Design review of a minibinder against a Campylobacterales cyclophilin-like protein

The starting design is a 71-residue minibinder that sets three helices against a cyclophilin-like domain-containing protein from Campylobacterales. Every structure and outcome here is computed, and none is measured in an assay.

Target sequence: MKAKIAYLILFLGSVVMAQTMQIQLEFEGKYVKVELEDNAASREFVAQLPLSLEFSDYVGKEKIAHLPKPLSVKNTAGYDPQIGDLFYFSPWGNIGIFYAKQPPYNGLVYLGKVLDSKSLEILKSQKKNFKVVLSK

Starting design: MPDTSSLSPEARKDFRFGYRETREVGFTPAQALAQLRDLFRFPARYFRDDPRLFAVLSAMARHAEEELAKQ

Here is the predicted structure of the unmutated complex.
């Protein structure tokens, strides 16, 4: 009995930890899930949701939108992004998703990533500006 | 806004967007141009197999550098 109770408690704890910090992007009847890293910037971003933002393509490598309330980032040394990353770009106050490789650049802040490649292709395929509802 | 008449319509749109965004957060013209030069030139090398993107990024980086030199 005691061993079964301990196993159950550990299992429940693991399930709760696995379900935090996901958001959904909804546009034109489509849905894209994004997993957020639990960091100060992503928590500040999530606190603003839900949002309805207009996304646009930039230079054929990323989709971006203006974030109405800038994040309070203090360290802008940047990072080395991967394709599919959700990022904040502090110089412009924009969030975005890379669908082509971006080298490291100051001001980039990692927030999370698109969970699957099919969803990333759907985002990449948007040739015009599109309105996205972002929600927890 | 720097003169962008020498850029293709696509490059002009993207250059002008980046410059205005950078200026609106408080960078000086010189700072904005330096930011744009680096923002465009570093990614360009990842698109060597995409001549259109490589050309657009390279043209914007060169233009930012030329305008920066006038500061």
């Amino acid at each position: 009995m005691k061993a079964k109770i301990a196993y159950l408690i550990l299992f429940l704890g693991s399930v709760v930890m696995a379900q935090t910090m996901q958001i959904q992007l909804e546009f034109e009847g489509k849905y894209v899930k994004v997993e957020l890293e639990d960091n100060a910037a992503s928590r500040e971003f999530v606190a603003q949701l839900p949002l309805s933002l207009e996304f646009s393509d930039y230079v054929g490598k990323e989709k971006i939108a203006h974030l109405p309330k800038p994040l309070s980032v203090k360290n802008t040394a940047g990072y080395d992004p991967q394709i599919g990353d959700l990022f904040y770009f502090s110089p412009w106050g924009n969030i975005g998703i890379f669908y082509a490789k971006q080298p490291p650049y100051n001001g980039l802040v990692y927030l999370g990533k698109v969970l699957d490649s099919k969803s990333l292709e759907i985002l990449k395929s948007q040739k015009k500006n599109f309105k996205v509802v972002l929600s927890k | 806004m720097p003169d962008t008449s020498s850029l293709s319509p696509e490059a002009r749109k993207d250059f002008r967007f980046g410059y205005r965004e950078t200026r609106e957060v408080g960078f000086t013209p010189a700072q904005a141009l330096a930011q744009l030069r680096d923002l465009f030139r570093f990614p360009a090398r990842y698109f060597r197999d995409d001549p259109r993107l490589f050309a657009v990024l390279s043209a914007m980086a060169r233009h930012a550098e030329e305008e920066l030199a006038k500061q």

On binder helix 1, D14 and F17 lie against target Y58, while F17, E21, T22 and V25 gather around target W92. On helix 2, L39 bridges target W92 and Y105, and F42, P43 and Y46 follow the target loop from K101 to Y105. Helix 3 rests L53, L57 and M60 on target V59. All changes are to the binder, and each candidate is compared with the working design, the best so far.

1. After G18→I and V56→M, the predicted affinity for the target is lower. Beforehand, G18 in helix 1 only grazes target Y58 and W92, as V56 in helix 3 does target V59. The candidate cannot be placed reliably. A branched side chain may not fit where glycine sits, but the changes are not separated, and the starting design stays.

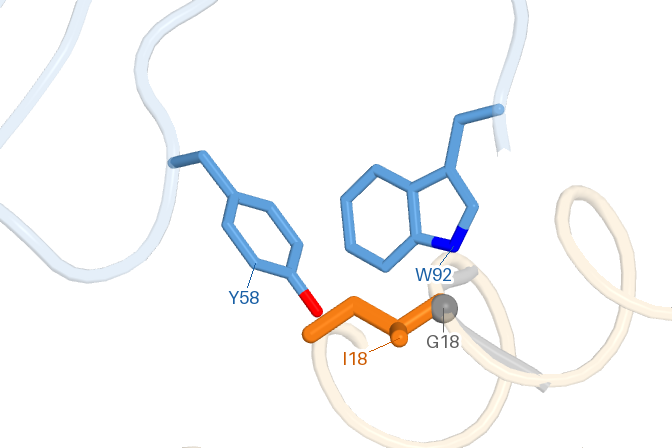
G18→I overlaid on the earlier pose near target Y58 and W92, with the old residue in gray, the new in orange and the target's in blue. In every panel, a dashed line is a polar contact in that particular model; the text counts only contacts that most of the models share.

2. For L39→I with V56→M, the result is a large gain in predicted binding. In helix 2, I39 keeps leucine's contacts with target W92 and Y105 and adds F89, while the longer M56 packs against target V59. Helix 1 adjusts, with K13 and D14 hydrogen-bonding to the target backbone at D57 and V59, and F17 leaving target Y58. Better nonpolar fit at both changed sites is a plausible cause. Both changes enter the working design.

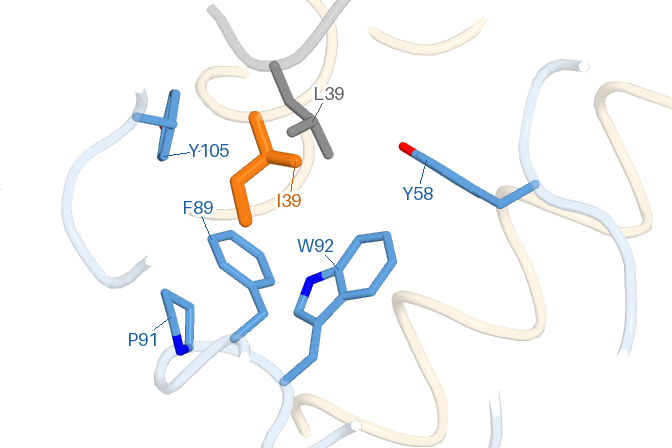
L39→I among target Y58, F89, P91, W92 and Y105.

3. Think of E21→G, E24→R and M56→V as a downgrade to predicted binding. In helix 1, glycine gives up E21's hydrogen bond to target H66 and most of its packing against H66 and W92. Valine loosens the contact with target V59, and the binder shifts. R24 now lies against target H66 and bonds to the backbone of L67 and P68, apparently without making up the difference.

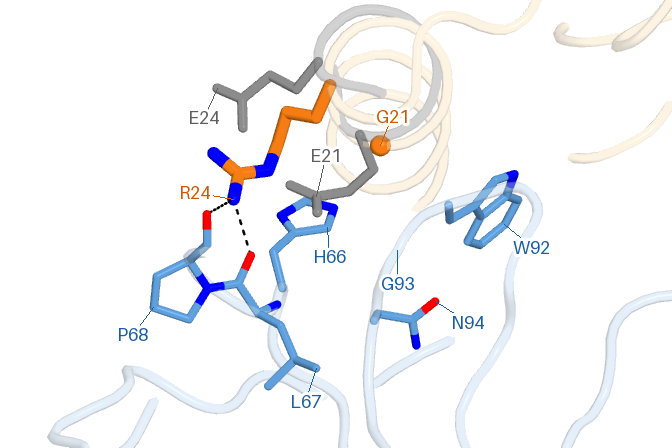
E21→G and E24→R beside target H66, L67, P68 and W92.

4. With E21→G, F42→Q and Y46→F, the expected affinity is far lower. The changes remove the glutamate that bonds to target H66, the ring against target Y105, and the hydroxyl of the tyrosine on target P103. No dependable pose emerges to show which loss matters most.

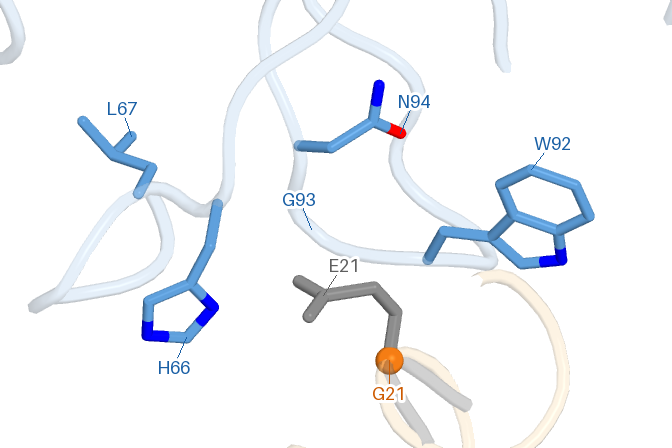
E21→G overlaid on the earlier pose, near target H66, W92 and N94.

5. The candidate with D38→T, Y46→W and M56→I shows a large loss in modelled binding. In the working design, D38 in helix 2 skims target Y105, Y46 covers target P103 and M56 meets target V59. A larger ring or a stiffer, branched side chain might fit poorly, but the new placement is too uncertain to tell.

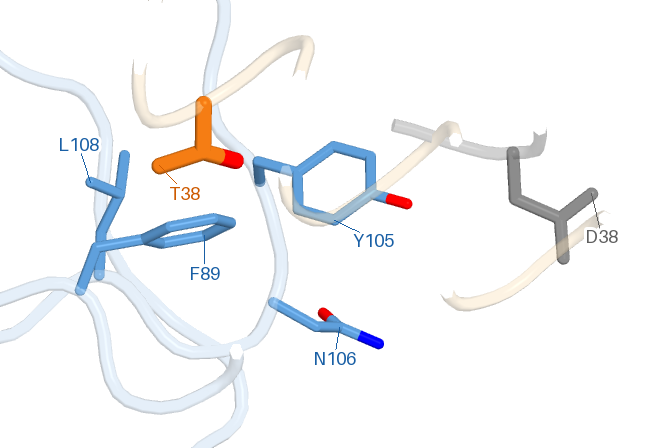
D38→T overlaid on the earlier pose, near target F89, Y105, N106 and L108.

6. E24→R with L57→F amounts to a steep downgrade in predicted binding. Both original residues are peripheral, with E24 just reaching target H66 and L57, in helix 3, just reaching target V59. The candidate has no reliable pose, and these light contacts do not explain the drop.

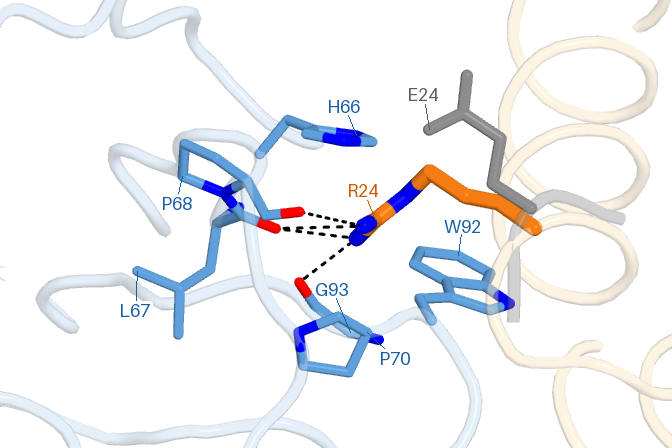
E24→R with target H66, L67, P68 and P70.

7. After L36→M, I39→H and L57→F, the predicted affinity is higher. H39 sets a polar aromatic ring among target F89, W92 and Y105, the same neighbors isoleucine has, and F57 packs against target V59 where leucine only brushes it. In helix 2, M36 eases away from target W92, while binder Q35 gains a hydrogen bond to that residue and T22 trades its bond for packing. L57→F also appears in candidate 6, so its value may depend on the accompanying changes. All three are carried forward.

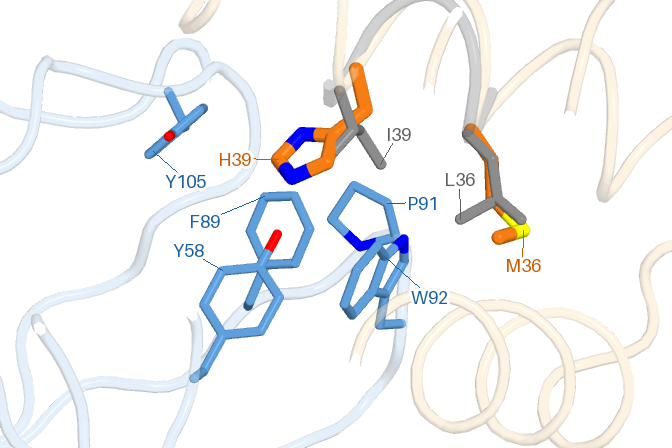
I39→H and L36→M among target Y58, F89, P91, W92 and Y105.

8. For F17→T, F40→W and L53→Y, computed binding falls far below that of the working design. F17 spans target I64, A65, W92 and N94, a surface that threonine is probably too small to cover. F40, on target W92, and L53, on target K61, both become bulkier. Without a trustworthy pose, lost packing and crowding are both possible.

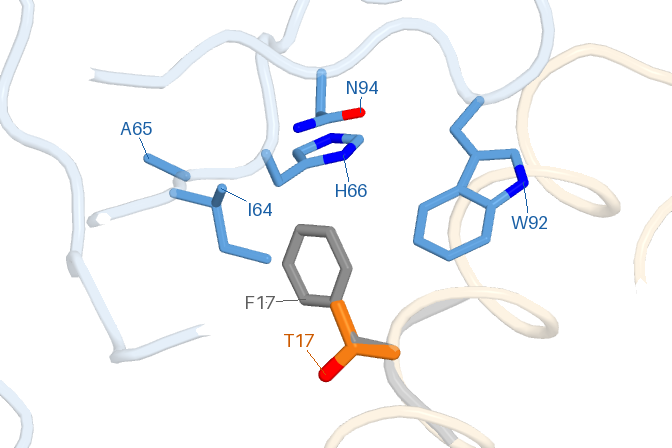
F17→T overlaid on the earlier pose, near target I64, A65, W92 and N94.

9. Count D14→G, F42→Q and M56→V as a major downgrade to predicted binding. D14 lies against target Y58 and bonds to the backbone of V59, F42 covers target P103, P104 and Y105, and M56 rests on target V59. Each replacement is smaller or more polar, and glycine may also loosen helix 1, though the new contacts cannot be established.

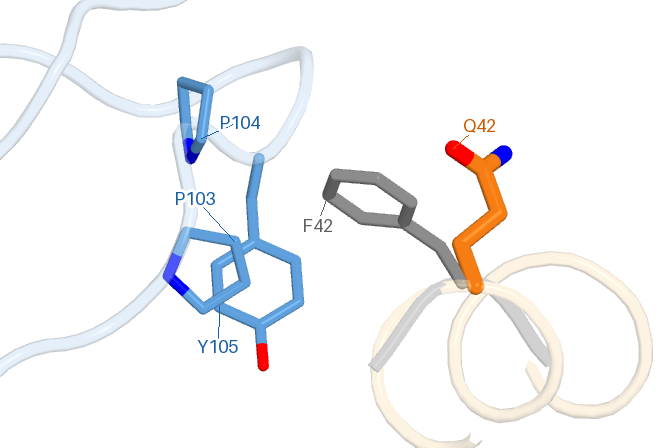
F42→Q overlaid on the earlier pose, beside target P103, P104 and Y105.

10. With Q35→L and F57→I, the modelled affinity is much lower. Q35 touches target P91 and hydrogen-bonds to W92, a bond that leucine's side chain cannot make. Isoleucine also offers target V59 less surface than phenylalanine does. Either could contribute, and the candidate's position remains unresolved.

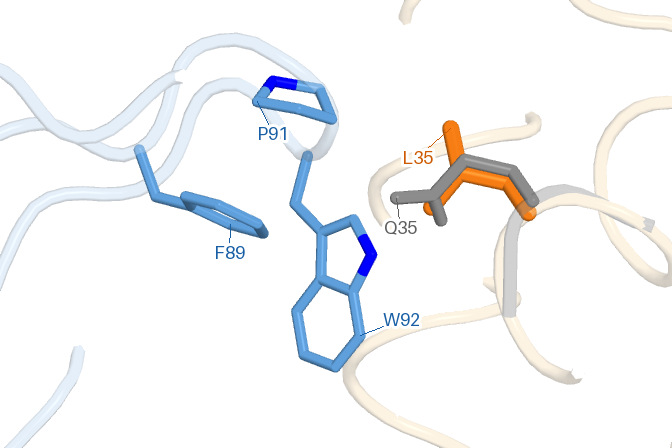
Q35→L overlaid on the earlier pose, near target F89, P91 and W92.

11. Pairing E21→D with L53→I gives a large loss in predicted binding. Aspartate keeps the charge but may be too short for E21's bond to target H66. Isoleucine moves the branch point of the side chain resting on target K61. No firm pose is available, but the result suggests that reach or shape matters even when chemistry is conserved.

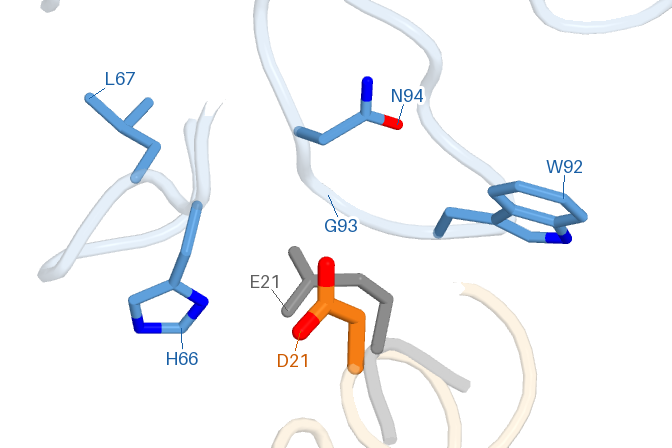
E21→D overlaid on the earlier pose, near target H66, W92 and N94.

12. Think of E10→D, D14→N and F57→L as a sharp downgrade to expected binding. E10 in helix 1 sits near the like-charged target D57, and aspartate retains that charge. Asparagine alters the group that bonds to the backbone of target V59, while leucine removes the ring packed against the same residue. Weaker contact around V59 is plausible, although the candidate cannot be positioned with confidence.

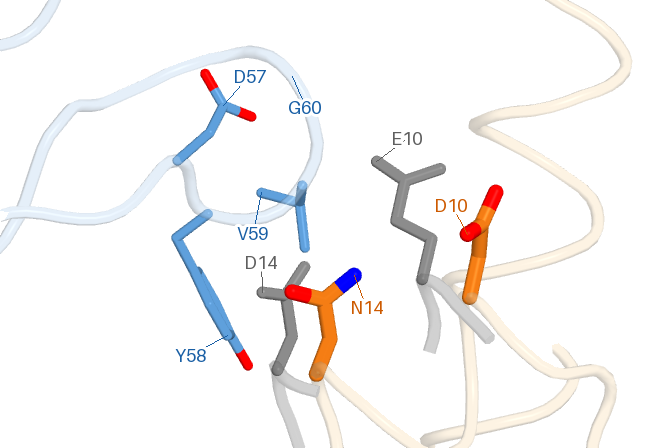
D14→N and E10→D beside target D57, Y58, V59 and G60.

13. After E24→F and F42→M, the predicted affinity is about the same. F24 packs against target H66, P68 and P70, where glutamate hardly reaches H66. M42 keeps target P103 and Y105 but loses P104. The changes may offset each other or may each be neutral, and neither is carried forward.

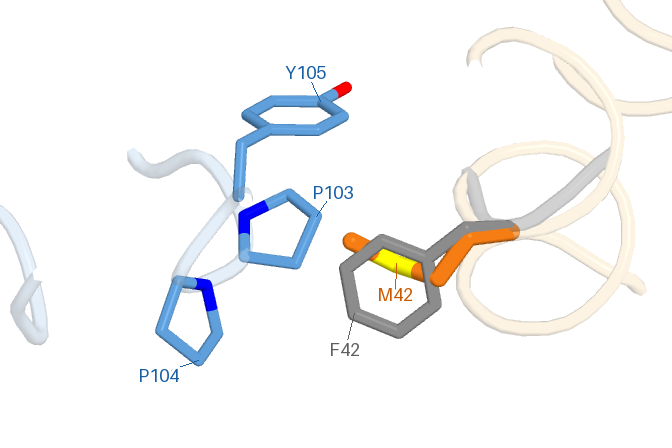
F42→M beside target P103, P104 and Y105.

14. For Q35→L, F42→Q and Y46→F, the result is a large loss in computed binding. L35 makes no lasting contact, giving up target P91 and the bond to W92. Q42 leaves target P103 and only skims P104 and Y105, whereas F46 stays on P103 as tyrosine does. The contacts point toward binder positions 35 and 42, without isolating either.

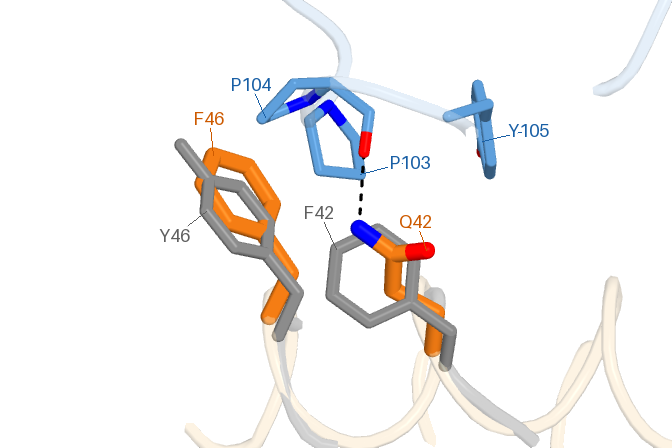
F42→Q and Y46→F beside target P103, P104 and Y105.

15. Together, D14→G, F42→Q and F57→L are a severe downgrade to predicted binding. They remove the side chain bonded to the backbone of target V59, the ring along target P103 to Y105, and the ring against V59. The pose is uncertain. Every candidate with F42→Q fares far worse, which suggests that this loop prefers a nonpolar partner, though the change never comes alone.

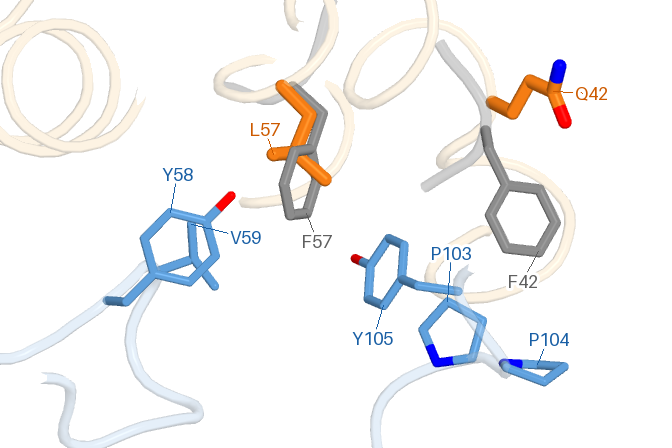
F42→Q and F57→L overlaid on the earlier pose, with target Y58, V59 and P103 to Y105.

16. With K13→R, F17→W and E21→I, the expected affinity drops steeply. Along helix 1, K13 bonds to the backbone of target D57, F17 fits against target I64, A65, W92 and N94, and E21 bonds to target H66. Isoleucine cannot keep that last bond and tryptophan may be too large, but there is no reliable pose to confirm either reading.

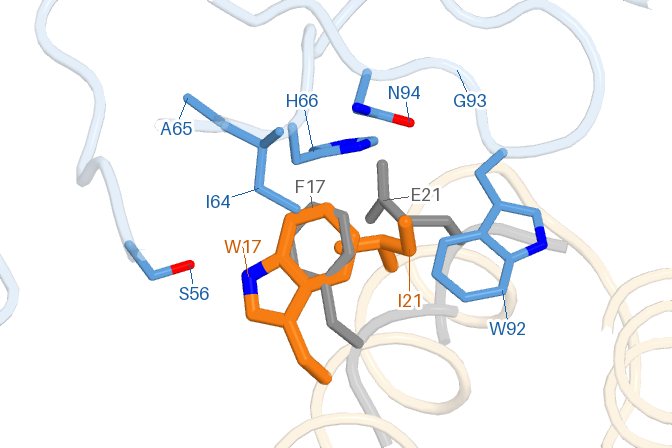
F17→W and E21→I among target I64, A65, H66, W92 and N94.

17. The candidate with E21→L, V25→H and F57→W shows a large loss in predicted binding. L21 packs against target H66, W92 and N94 but lacks the bond to H66. H25 keeps valine's contact with target P70, adds P91, W92 and G93, and bonds to the backbone of S90. W57 stays on target V59. Meanwhile, binder F17 loses target A65 and W92 and meets S56. Its displacement and the missing H66 bond may outweigh the added contacts.

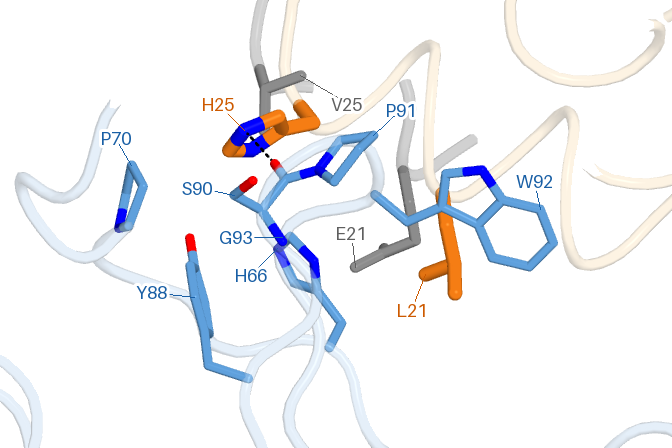
V25→H and E21→L among target H66, P70, S90, P91 and W92.

The best design overall is candidate 7, which is predicted to bind far better than the start. It differs from the start by L36→M, L39→H, V56→M and L57→F.

Final design: MPDTSSLSPEARKDFRFGYRETREVGFTPAQALAQMRDHFRFPARYFRDDPRLFAMFSAMARHAEEELAKQ

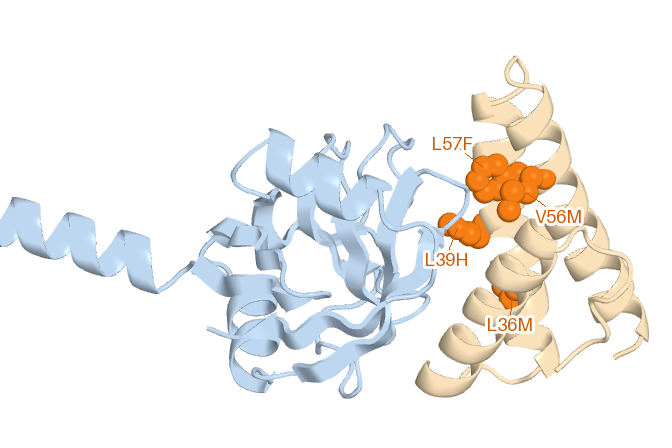
The final complex, with the target in pale blue, the binder in pale orange and the side chains that differ from the start as orange spheres.

The predictions favor a binder that surrounds target W92 and covers both V59 and the P103 to Y105 loop. Because the changes come in groups, the preferences at single positions are inferences. Around target W92, the favored binder residues are phenylalanine at 17 and 40, glutamine at 35 for its hydrogen bond, and histidine or isoleucine at 39, reaching target F89 and Y105 as well. Glutamate at 21 supplies the bond to target H66, and every candidate that replaces it fares worse.

At target V59, the predictions favor methionine at binder position 56 and phenylalanine at 57, with binder K13, D14 and R52 bonding to the target backbone at or near that residue. The proline-containing loop appears to suit a nonpolar side chain at binder position 42, either phenylalanine or possibly methionine, supported by Y46 and F47. The predictions argue against adding bulk at binder G18, resizing F17, placing glutamine at 42, shortening 56 or 57, and giving up the hydrogen-bonding side chains at 14, 21 and 35, even in exchange for more contact elsewhere.